Target, a zinc- or iron-chelating protein from Bacteroidota (possibly one domain of it): MGDSTNICLSCGCCCDGTMIGFVQLDPEELPVLRDLVDVENGNGEGFLLHPCKKFCDGCTIYSRRPKQCALFKCELLKSVEQKELDFDSAVEIVDELKQRRITIEEKLALLQIELPFQSFYFKMVGLKNLFQKSEPASLTQDHMALKSDLEQLDSLLSKRFGVPIL
Starting binder, a three-helix minibinder of 66 residues: SKKEQDVSTSLDYLDELSRLVPPDDPEFQSILREAEEFRNSPVSPGDVGRAERILWKIVKKIRENQ

Co-folded model of the target and the binder:
């Protein structure tokens, strides 16, 4: 019997870099985690970068997740756990987030906009900054449409997931 | 160069995001020291990724204070 109340098993938006670009790993976990995940080293610290290679239509190491992966709870998960939002409604919200990401990624490619970030989240931070620094009269129709998509994504992330694009 | 511009862009974001964290937070001060060491280092091929990890540490701190 699967855990039908665990929206995170169907979501994946932390593991794919939509909301989190990496987790810092606890030093005491490193010996075990180096056998399970790709650990990036930096200044004596260990990091698990997103998109995570152990994510494949769900986390393939869920029961053995790094502590920092297990500690993160977005507002959507909290709402489902508190029964303020039913599971099917949560799935629809997750699907909306995924579709909004795809739409933005497609427009970025069509407009040949390259952002100097690895994670989707920081690409959105960068894109928001670009629009904040641009004069509105200098934006084409296609760029204005992308700006609107970003604003809608930011609203969704803020209101439903509790992770605004900063 | 393109890489130097990308690193500079990331460091500008660090400055903007840092305004959202209490300045006396010890973990934040440690992140700022890491960033300063990074600013004073020659740019290398991996530096965009390192800049982004520093930005993520700031974001994590901001989210913890919400």

The binder lies against a mixed surface of the target. At its centre are the loop from Glu114 to Ser119 and the helix that follows, which carries Tyr121, Phe122, Val125, Gly126 and Asn129. Strand residues Phe22, Glu40 and Phe47 flank one side, and the C-terminal loop around Val163 to Leu166 flanks the other. Much of this surface is greasy, with polar side chains and exposed backbone at its margins. In the starting design, helices 1 and 3 of the binder make most of the contacts, while helix 2 reaches the target only through Glu34, near target Asn43. Structures and binding outcomes alike are computed here; no experiment has tested them. Each mutant is compared with the parent sequence, which is replaced whenever a mutant is predicted to surpass it.

The first mutant combines Ser10→Ala in helix 1 with Val48→Ile in helix 3. Outcome of Ser10→Ala + Val48→Ile: predicted to stabilize the complex with the target. In the parent sequence both side chains only graze the target loop. Afterwards Ala10 rests against target Phe117, and Ile48 against target Pro116 and Phe117. The added nonpolar contact probably helps, although the pair does not show which substitution matters more. Both are carried forward.

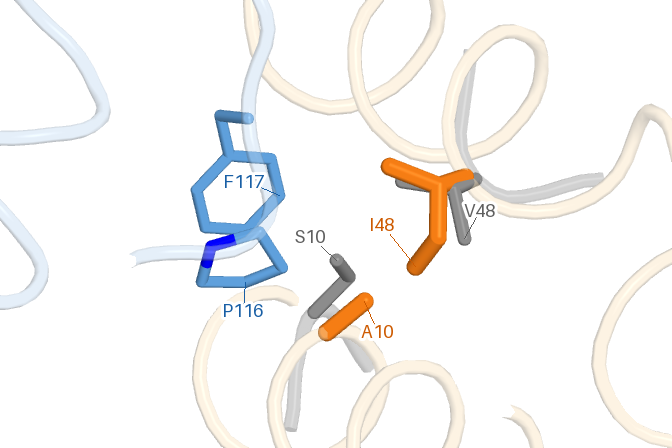
Ser10→Ala and Val48→Ile beside target Pro116 and Phe117, with the old side chains in gray, the new ones in orange and the target's residues in blue. The close-ups each come from a single predicted structure, whose polar contacts are dashed; only those that persist from model to model count as bonds in the text.

Next come Glu52→Lys and Ile62→Val, both in helix 3. The Glu52→Lys + Ile62→Val mutant should bind the target far less avidly than the parent sequence, by prediction. Glu52 hydrogen-bonds to the backbone of target Gln118 and to Ser119, and lies against Phe117 and Phe122; Ile62 touches target Leu166. The model of the mutant is too uncertain to read new contacts from. Reversing the charge at position 52 is the more drastic change and a plausible cause, but the pair leaves this unproven. The parent sequence stands.

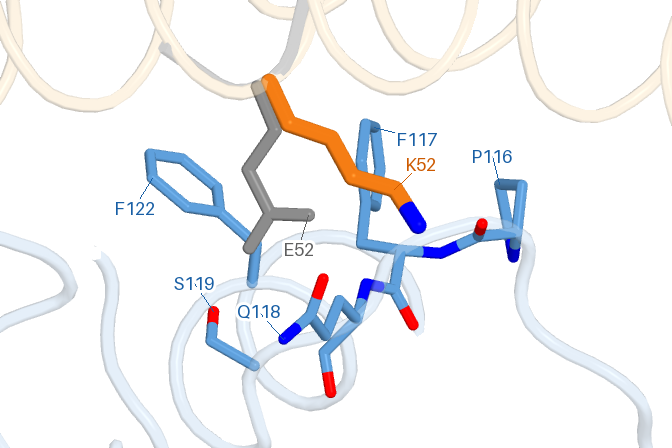
Glu52→Lys, laid onto the earlier design's pose, near target Pro116, Phe117, Gln118, Ser119 and Phe122.

The following mutant places lysine at two sites, Ala10→Lys in helix 1 and Glu34→Lys in helix 2. The Ala10→Lys + Glu34→Lys variant is predicted to show much weaker binding than the parent sequence. Ala10 sits against target Phe117, whereas Glu34 makes only marginal contact with target Asn43. No reliable placement of the mutant is predicted, so its contacts cannot be compared. A long, charged side chain probably suits the nonpolar setting of position 10 poorly, though Glu34→Lys may contribute. Neither substitution is kept.

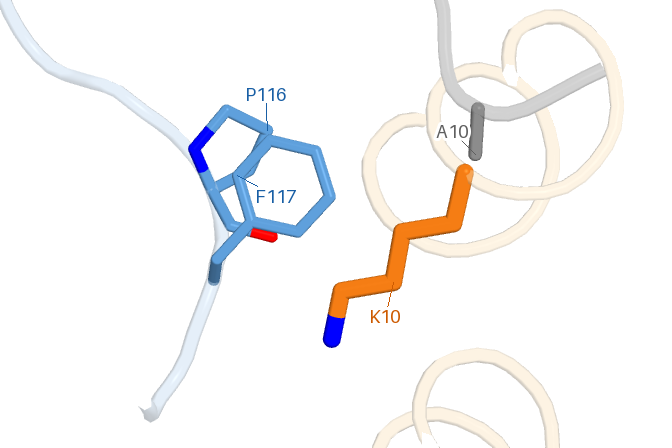
Ala10→Lys beside target Pro116 and Phe117.

Lys2→Arg in helix 1 and Leu55→Ile in helix 3 are both conservative. The computed verdict on Lys2→Arg + Leu55→Ile is strongly reduced binding. Lys2 lies at the edge of the interface, near target Glu114, and Leu55 is in contact with target Phe117 and Phe122. Charge is preserved at one position and greasy character at the other, and the mutant's pose is not trustworthy. The contacts therefore do not explain the size of the loss or assign it to either residue. The parent sequence is unchanged.

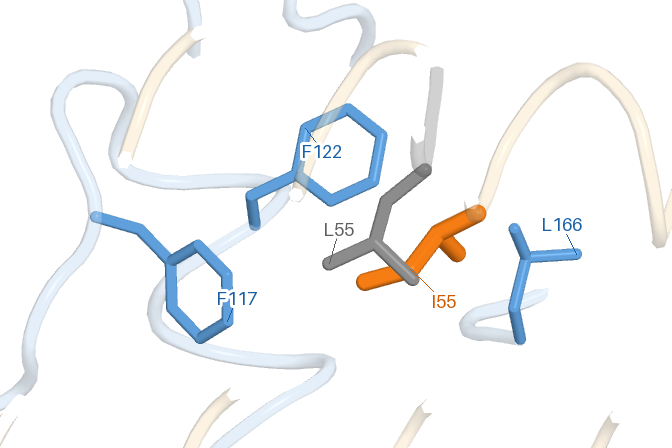
Leu55→Ile near target Phe117, Phe122 and Leu166.

Asp6→Glu lengthens an acidic side chain in helix 1, while Arg63→Phe replaces a charged one with an aromatic ring near the end of helix 3. The predicted effect of Asp6→Glu + Arg63→Phe is that binding gets much weaker. Asp6 leans on target Pro116; Arg63 hydrogen-bonds to the backbone of target Met19 and touches Val163. The mutant again lacks a dependable pose. Phenylalanine's side chain cannot replace the arginine's hydrogen bond, which may account for part of the loss, but the two changes remain entangled. Both are dropped.

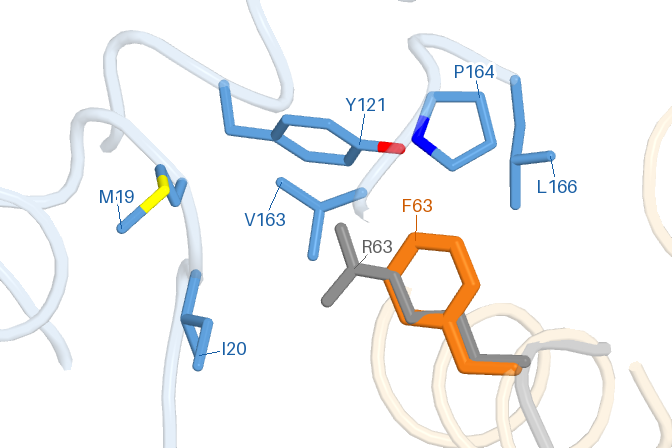
Arg63→Phe near target Met19, Ile20, Tyr121, Val163, Pro164 and Leu166.

Glu16→Asp, in helix 1, shortens an acidic side chain without altering its charge. Outcome of Glu16→Asp: predicted to stabilize the complex with the target strongly. Glu16 makes only slight contact with target Asn129 and Lys133, whereas Asp16 hydrogen-bonds to Asn129 and forms a salt bridge with Lys133. Elsewhere, binder Lys2 gains a salt bridge with target Glu114, while Glu52 loses its hydrogen bond to the Ser119 side chain. The shorter acid apparently fits this polar corner better. Asp16 joins the parent sequence.

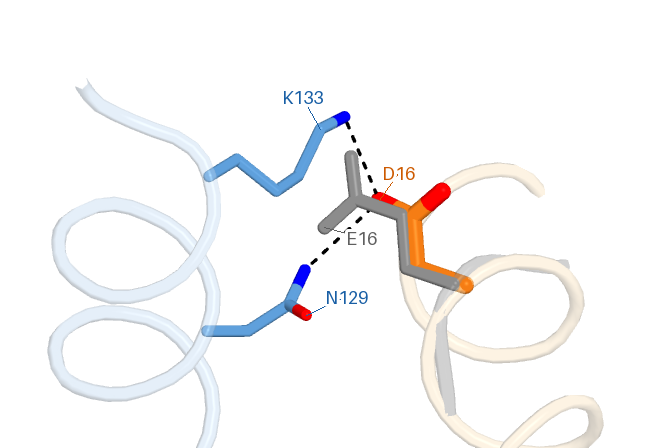
Glu16→Asp beside target Asn129 and Lys133, with the old binder laid onto the new pose.

The next mutant pairs Asp16→Glu, which restores the longer acid, with Leu17→His at the neighbouring position in helix 1. The Asp16→Glu + Leu17→His mutant should bind the target less avidly than the parent sequence, according to the prediction. Glu16 has no lasting contact, so the links to target Asn129 and Lys133 disappear. His17 still touches target Leu166 but no longer Asn129, and the whole pose shifts. Losing Asp16 is a likely cause, given the previous comparison; the share due to His17 is unknown. The parent sequence keeps Asp16 and Leu17.

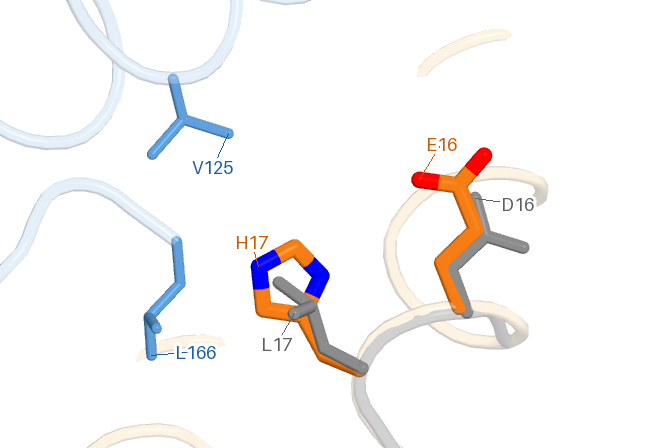
Asp16→Glu and Leu17→His near target Val125 and Leu166, with the old binder laid onto the new pose.

Thr9→Glu and Tyr13→Thr change two positions in helix 1, adding a charge at one and removing an aromatic ring at the other. The Thr9→Glu + Tyr13→Thr variant is predicted to show stronger binding than the parent sequence. Glu9 keeps the contact with target Pro116. Tyr13 touches Pro116, Phe117, Gly126, Asn129 and Leu130 of the target, but Thr13 retains only Phe117. Ala10 gains contact with Pro116 as Ile48 loses it. This is a smaller set of contacts overall, so the contacts do not explain the predicted gain, and neither substitution can claim it alone. Both enter the parent sequence.

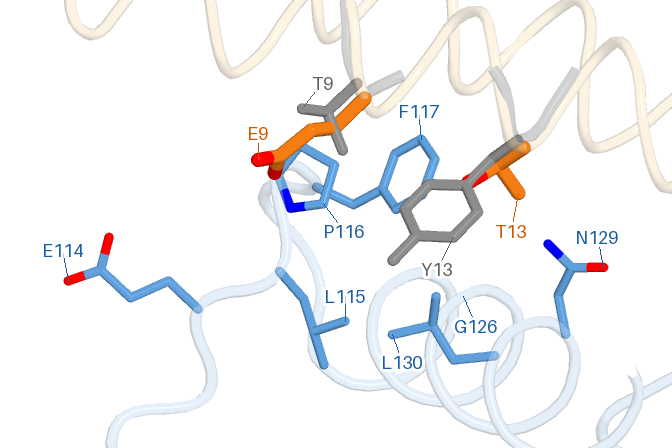
Thr9→Glu and Tyr13→Thr near target Glu114, Leu115, Pro116, Phe117, Gly126, Asn129 and Leu130.

In helix 3, Gly49→Asn is now combined with Glu52→Tyr. The computed verdict on Gly49→Asn + Glu52→Tyr is strongly reduced binding. Asn49 reaches target Asn41, and Tyr52 moves onto target Phe22, Val39, Phe47 and Leu49. In exchange, the hydrogen bonds from Glu52 to the backbone of Gln118 and Ser119 vanish, the pose shifts, and Lys2 loses its salt bridge with target Glu114. Nonpolar contact probably does not repay the lost polar ones, though this pair cannot separate the two changes. The parent sequence remains.

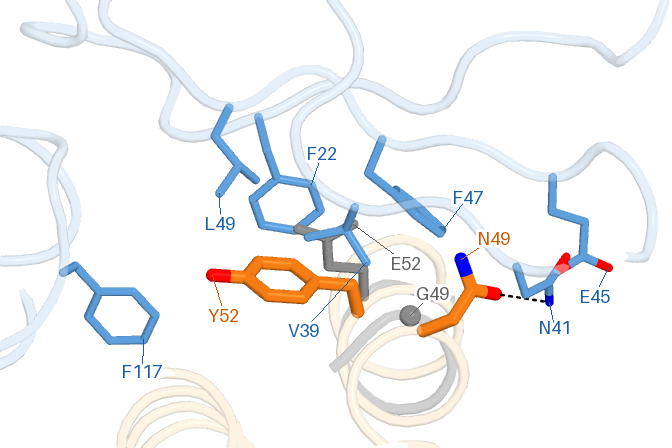
Gly49→Asn and Glu52→Tyr near target Phe22, Val39, Asn41, Glu45, Phe47, Leu49 and Phe117, with the old binder laid onto the new pose.

Asp6→Met in helix 1 is tested together with Arg53→His in helix 3. The predicted effect of Asp6→Met + Arg53→His is that binding gets much weaker. Met6 still rests on target Pro116, and His53 still touches target Phe22 and Phe47, but the salt bridge between Arg53 and target Glu40 is gone. Its loss is a reasonable partial explanation, while removal of the negative charge at position 6 could also count. Neither change is retained.

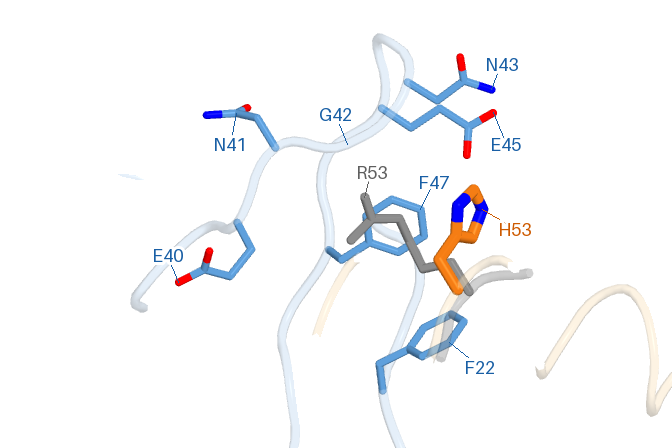
Arg53→His near target Phe22, Glu40, Asn41, Gly42, Asn43, Glu45 and Phe47.

Glu52→Lys returns, this time with Trp56→Met, also in helix 3. Outcome of Glu52→Lys + Trp56→Met: predicted to destabilize the complex with the target strongly. Lys52 merely skims target Gln118, without the hydrogen bonds of Glu52. Met56 loses target Tyr121 but gains Glu40, Phe47 and Leu49 as the pose shifts, and Ala10 comes away from Pro116 and Phe117. The loss of the acid at position 52 is again a plausible contributor, but not an isolated one. The parent sequence is kept.

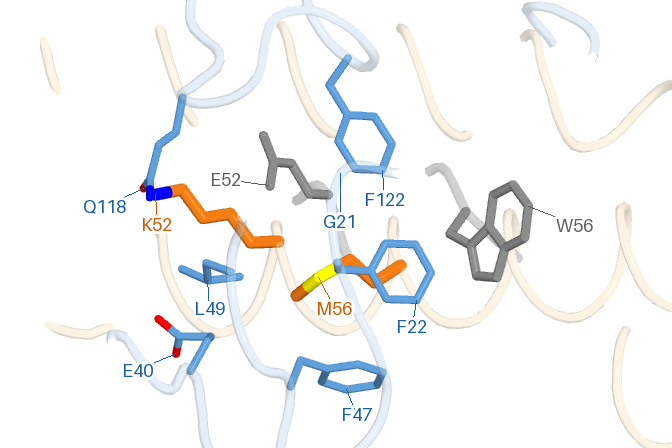
Glu52→Lys and Trp56→Met near target Gly21, Phe22, Glu40, Phe47, Leu49, Gln118 and Phe122.

Glu34→Tyr in helix 2 accompanies another Glu52→Lys in helix 3. The Glu34→Tyr + Glu52→Lys mutant should bind the target far less avidly than the parent sequence, the model suggests. Glu34 has little contact to lose, only a light touch on target Asn43, whereas Glu52 holds the backbone of Gln118 and Ser119. The mutant's placement is too doubtful to interpret in detail. Charge reversal at position 52 is the likelier culprit, without proof from this pair. Both substitutions are discarded.

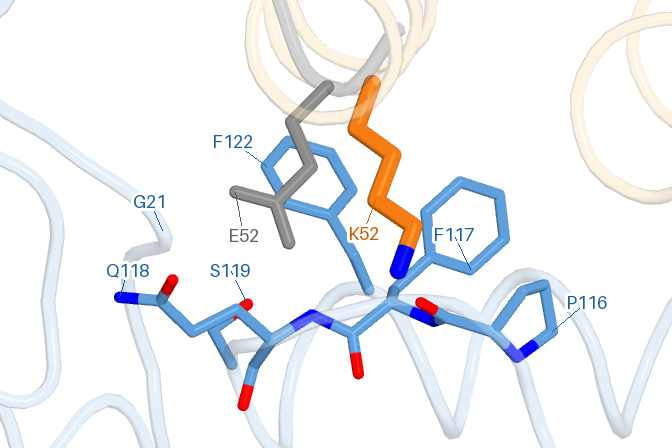
Glu52→Lys, laid onto the earlier design's pose, near target Gly21, Pro116, Phe117, Gln118, Ser119 and Phe122.

Arg50→Phe, in helix 3, exchanges a positive charge for an aromatic ring. The Arg50→Phe variant is predicted to show weaker binding than the parent sequence. Arg50 makes only glancing contact with target Glu40, and Phe50 has no steady partner on the target. Nearby, Arg53 also loses its salt bridge with Glu40. Removing a positive charge close to this acid is probably unfavourable. Arg50 stays.

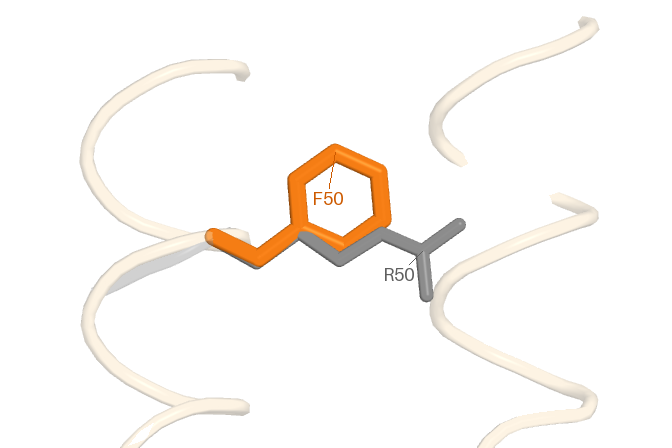
Arg50→Phe, with no target residue close enough to be drawn.

A different aromatic residue appears in Arg50→Tyr, joined in helix 3 by Trp56→Ile. The computed verdict on Arg50→Tyr + Trp56→Ile is strongly reduced binding. Tyr50 finds no steady contact. Ile56 keeps target Phe22 and Phe122 and gains Phe47, but loses Tyr121. Glu52 also gives up its hydrogen bond to the Ser119 backbone. The smaller, non-aromatic side chain at position 56 may fill this aromatic site less well, although the change at position 50 clouds the reading. The parent sequence is unaltered.

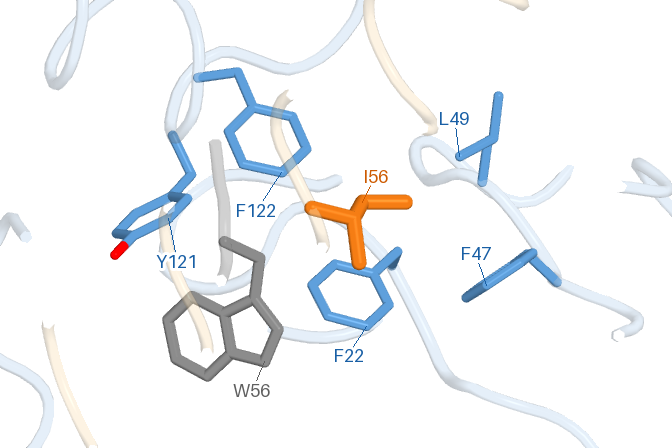
Trp56→Ile near target Phe22, Phe47, Leu49, Tyr121 and Phe122.

Glu52→Tyr is now examined alone. The predicted effect of Glu52→Tyr is that binding gets much weaker. Tyr52 touches target Phe22, Phe117 and Phe122 and keeps a hydrogen bond to the Gln118 backbone, but not the one to Ser119. Lys2 loses its salt bridge with target Glu114, and Asp6 and Ala10 leave Pro116. New contacts elsewhere, including a salt bridge between Lys3 and target Glu40, evidently do not compensate. The acidic group of Glu52 seems hard to replace, and the substitution is rejected.

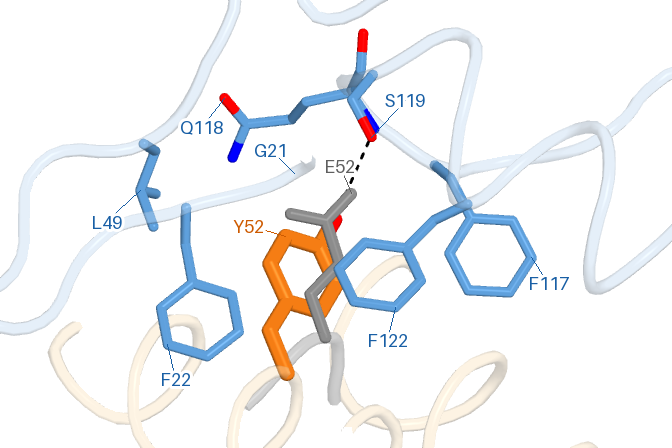
Glu52→Tyr near target Gly21, Phe22, Leu49, Phe117, Gln118, Ser119 and Phe122.

Ala10→Ser, in helix 1, restores the small polar side chain of the starting design. Outcome of Ala10→Ser: predicted to leave the complex with the target essentially unchanged. Ser10 meets the same target residues as Ala10, Pro116 and Phe117, and Ile48 regains contact with Pro116. The two side chains are similar in size, which probably explains the tolerance. With no gain predicted, Ala10 stays.

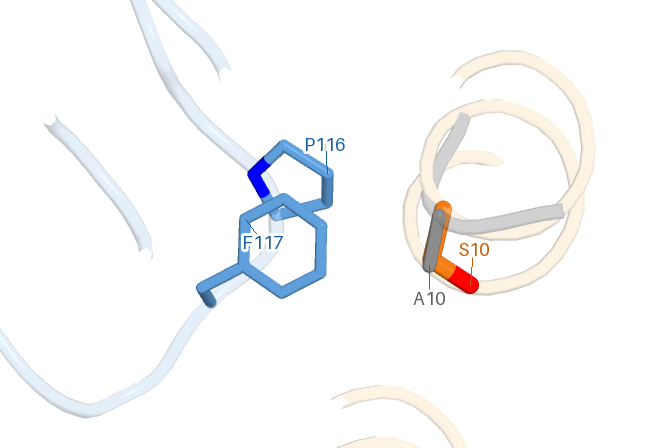
Ala10→Ser beside target Pro116 and Phe117.

The best design overall is therefore the parent sequence that contains Thr9→Glu, Ser10→Ala, Tyr13→Thr, Glu16→Asp and Val48→Ile. It is predicted to bind far better than the starting design, through a confidently modelled interface: SKKEQDVSEALDTLDDLSRLVPPDDPEFQSILREAEEFRNSPVSPGDIGRAERILWKIVKKIRENQ

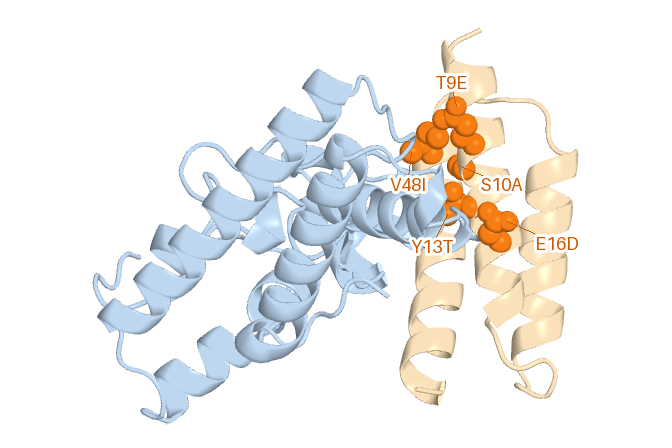
The whole final complex, with the target in pale blue, the binder in pale orange and the side chains that differ from the start as orange spheres.

Taken together, the predictions favor a binder that matches greasy surface with nonpolar side chains while keeping a few well-placed charges. Position 16 gives the clearest lesson: aspartate, rather than the longer glutamate, suits target Asn129 and Lys133. Position 52 calls for glutamate, which engages the backbone of Gln118 and Ser119; tyrosine alone is predicted to be very damaging, and lysine fares badly in every combination tried. Position 10 accepts alanine or serine against Pro116 and Phe117, while lysine there is suspect. Isoleucine at position 48 belongs to a favorable pair, without separate proof.

Around target Glu40, the predictions favor keeping arginine at position 50, and probably at position 53. Tryptophan at position 56 is the prudent choice beside Phe22, Tyr121 and Phe122, since mutants with methionine or isoleucine there do poorly, though always alongside another change. Leucine at position 55 and arginine at position 63 also merit keeping, with the same reservation. Glutamate at position 9 and threonine at position 13 are supported only as a pair. What to avoid, above all, is giving up the acid at position 52 for extra nonpolar contact, or assuming that more contacts mean a better predicted complex.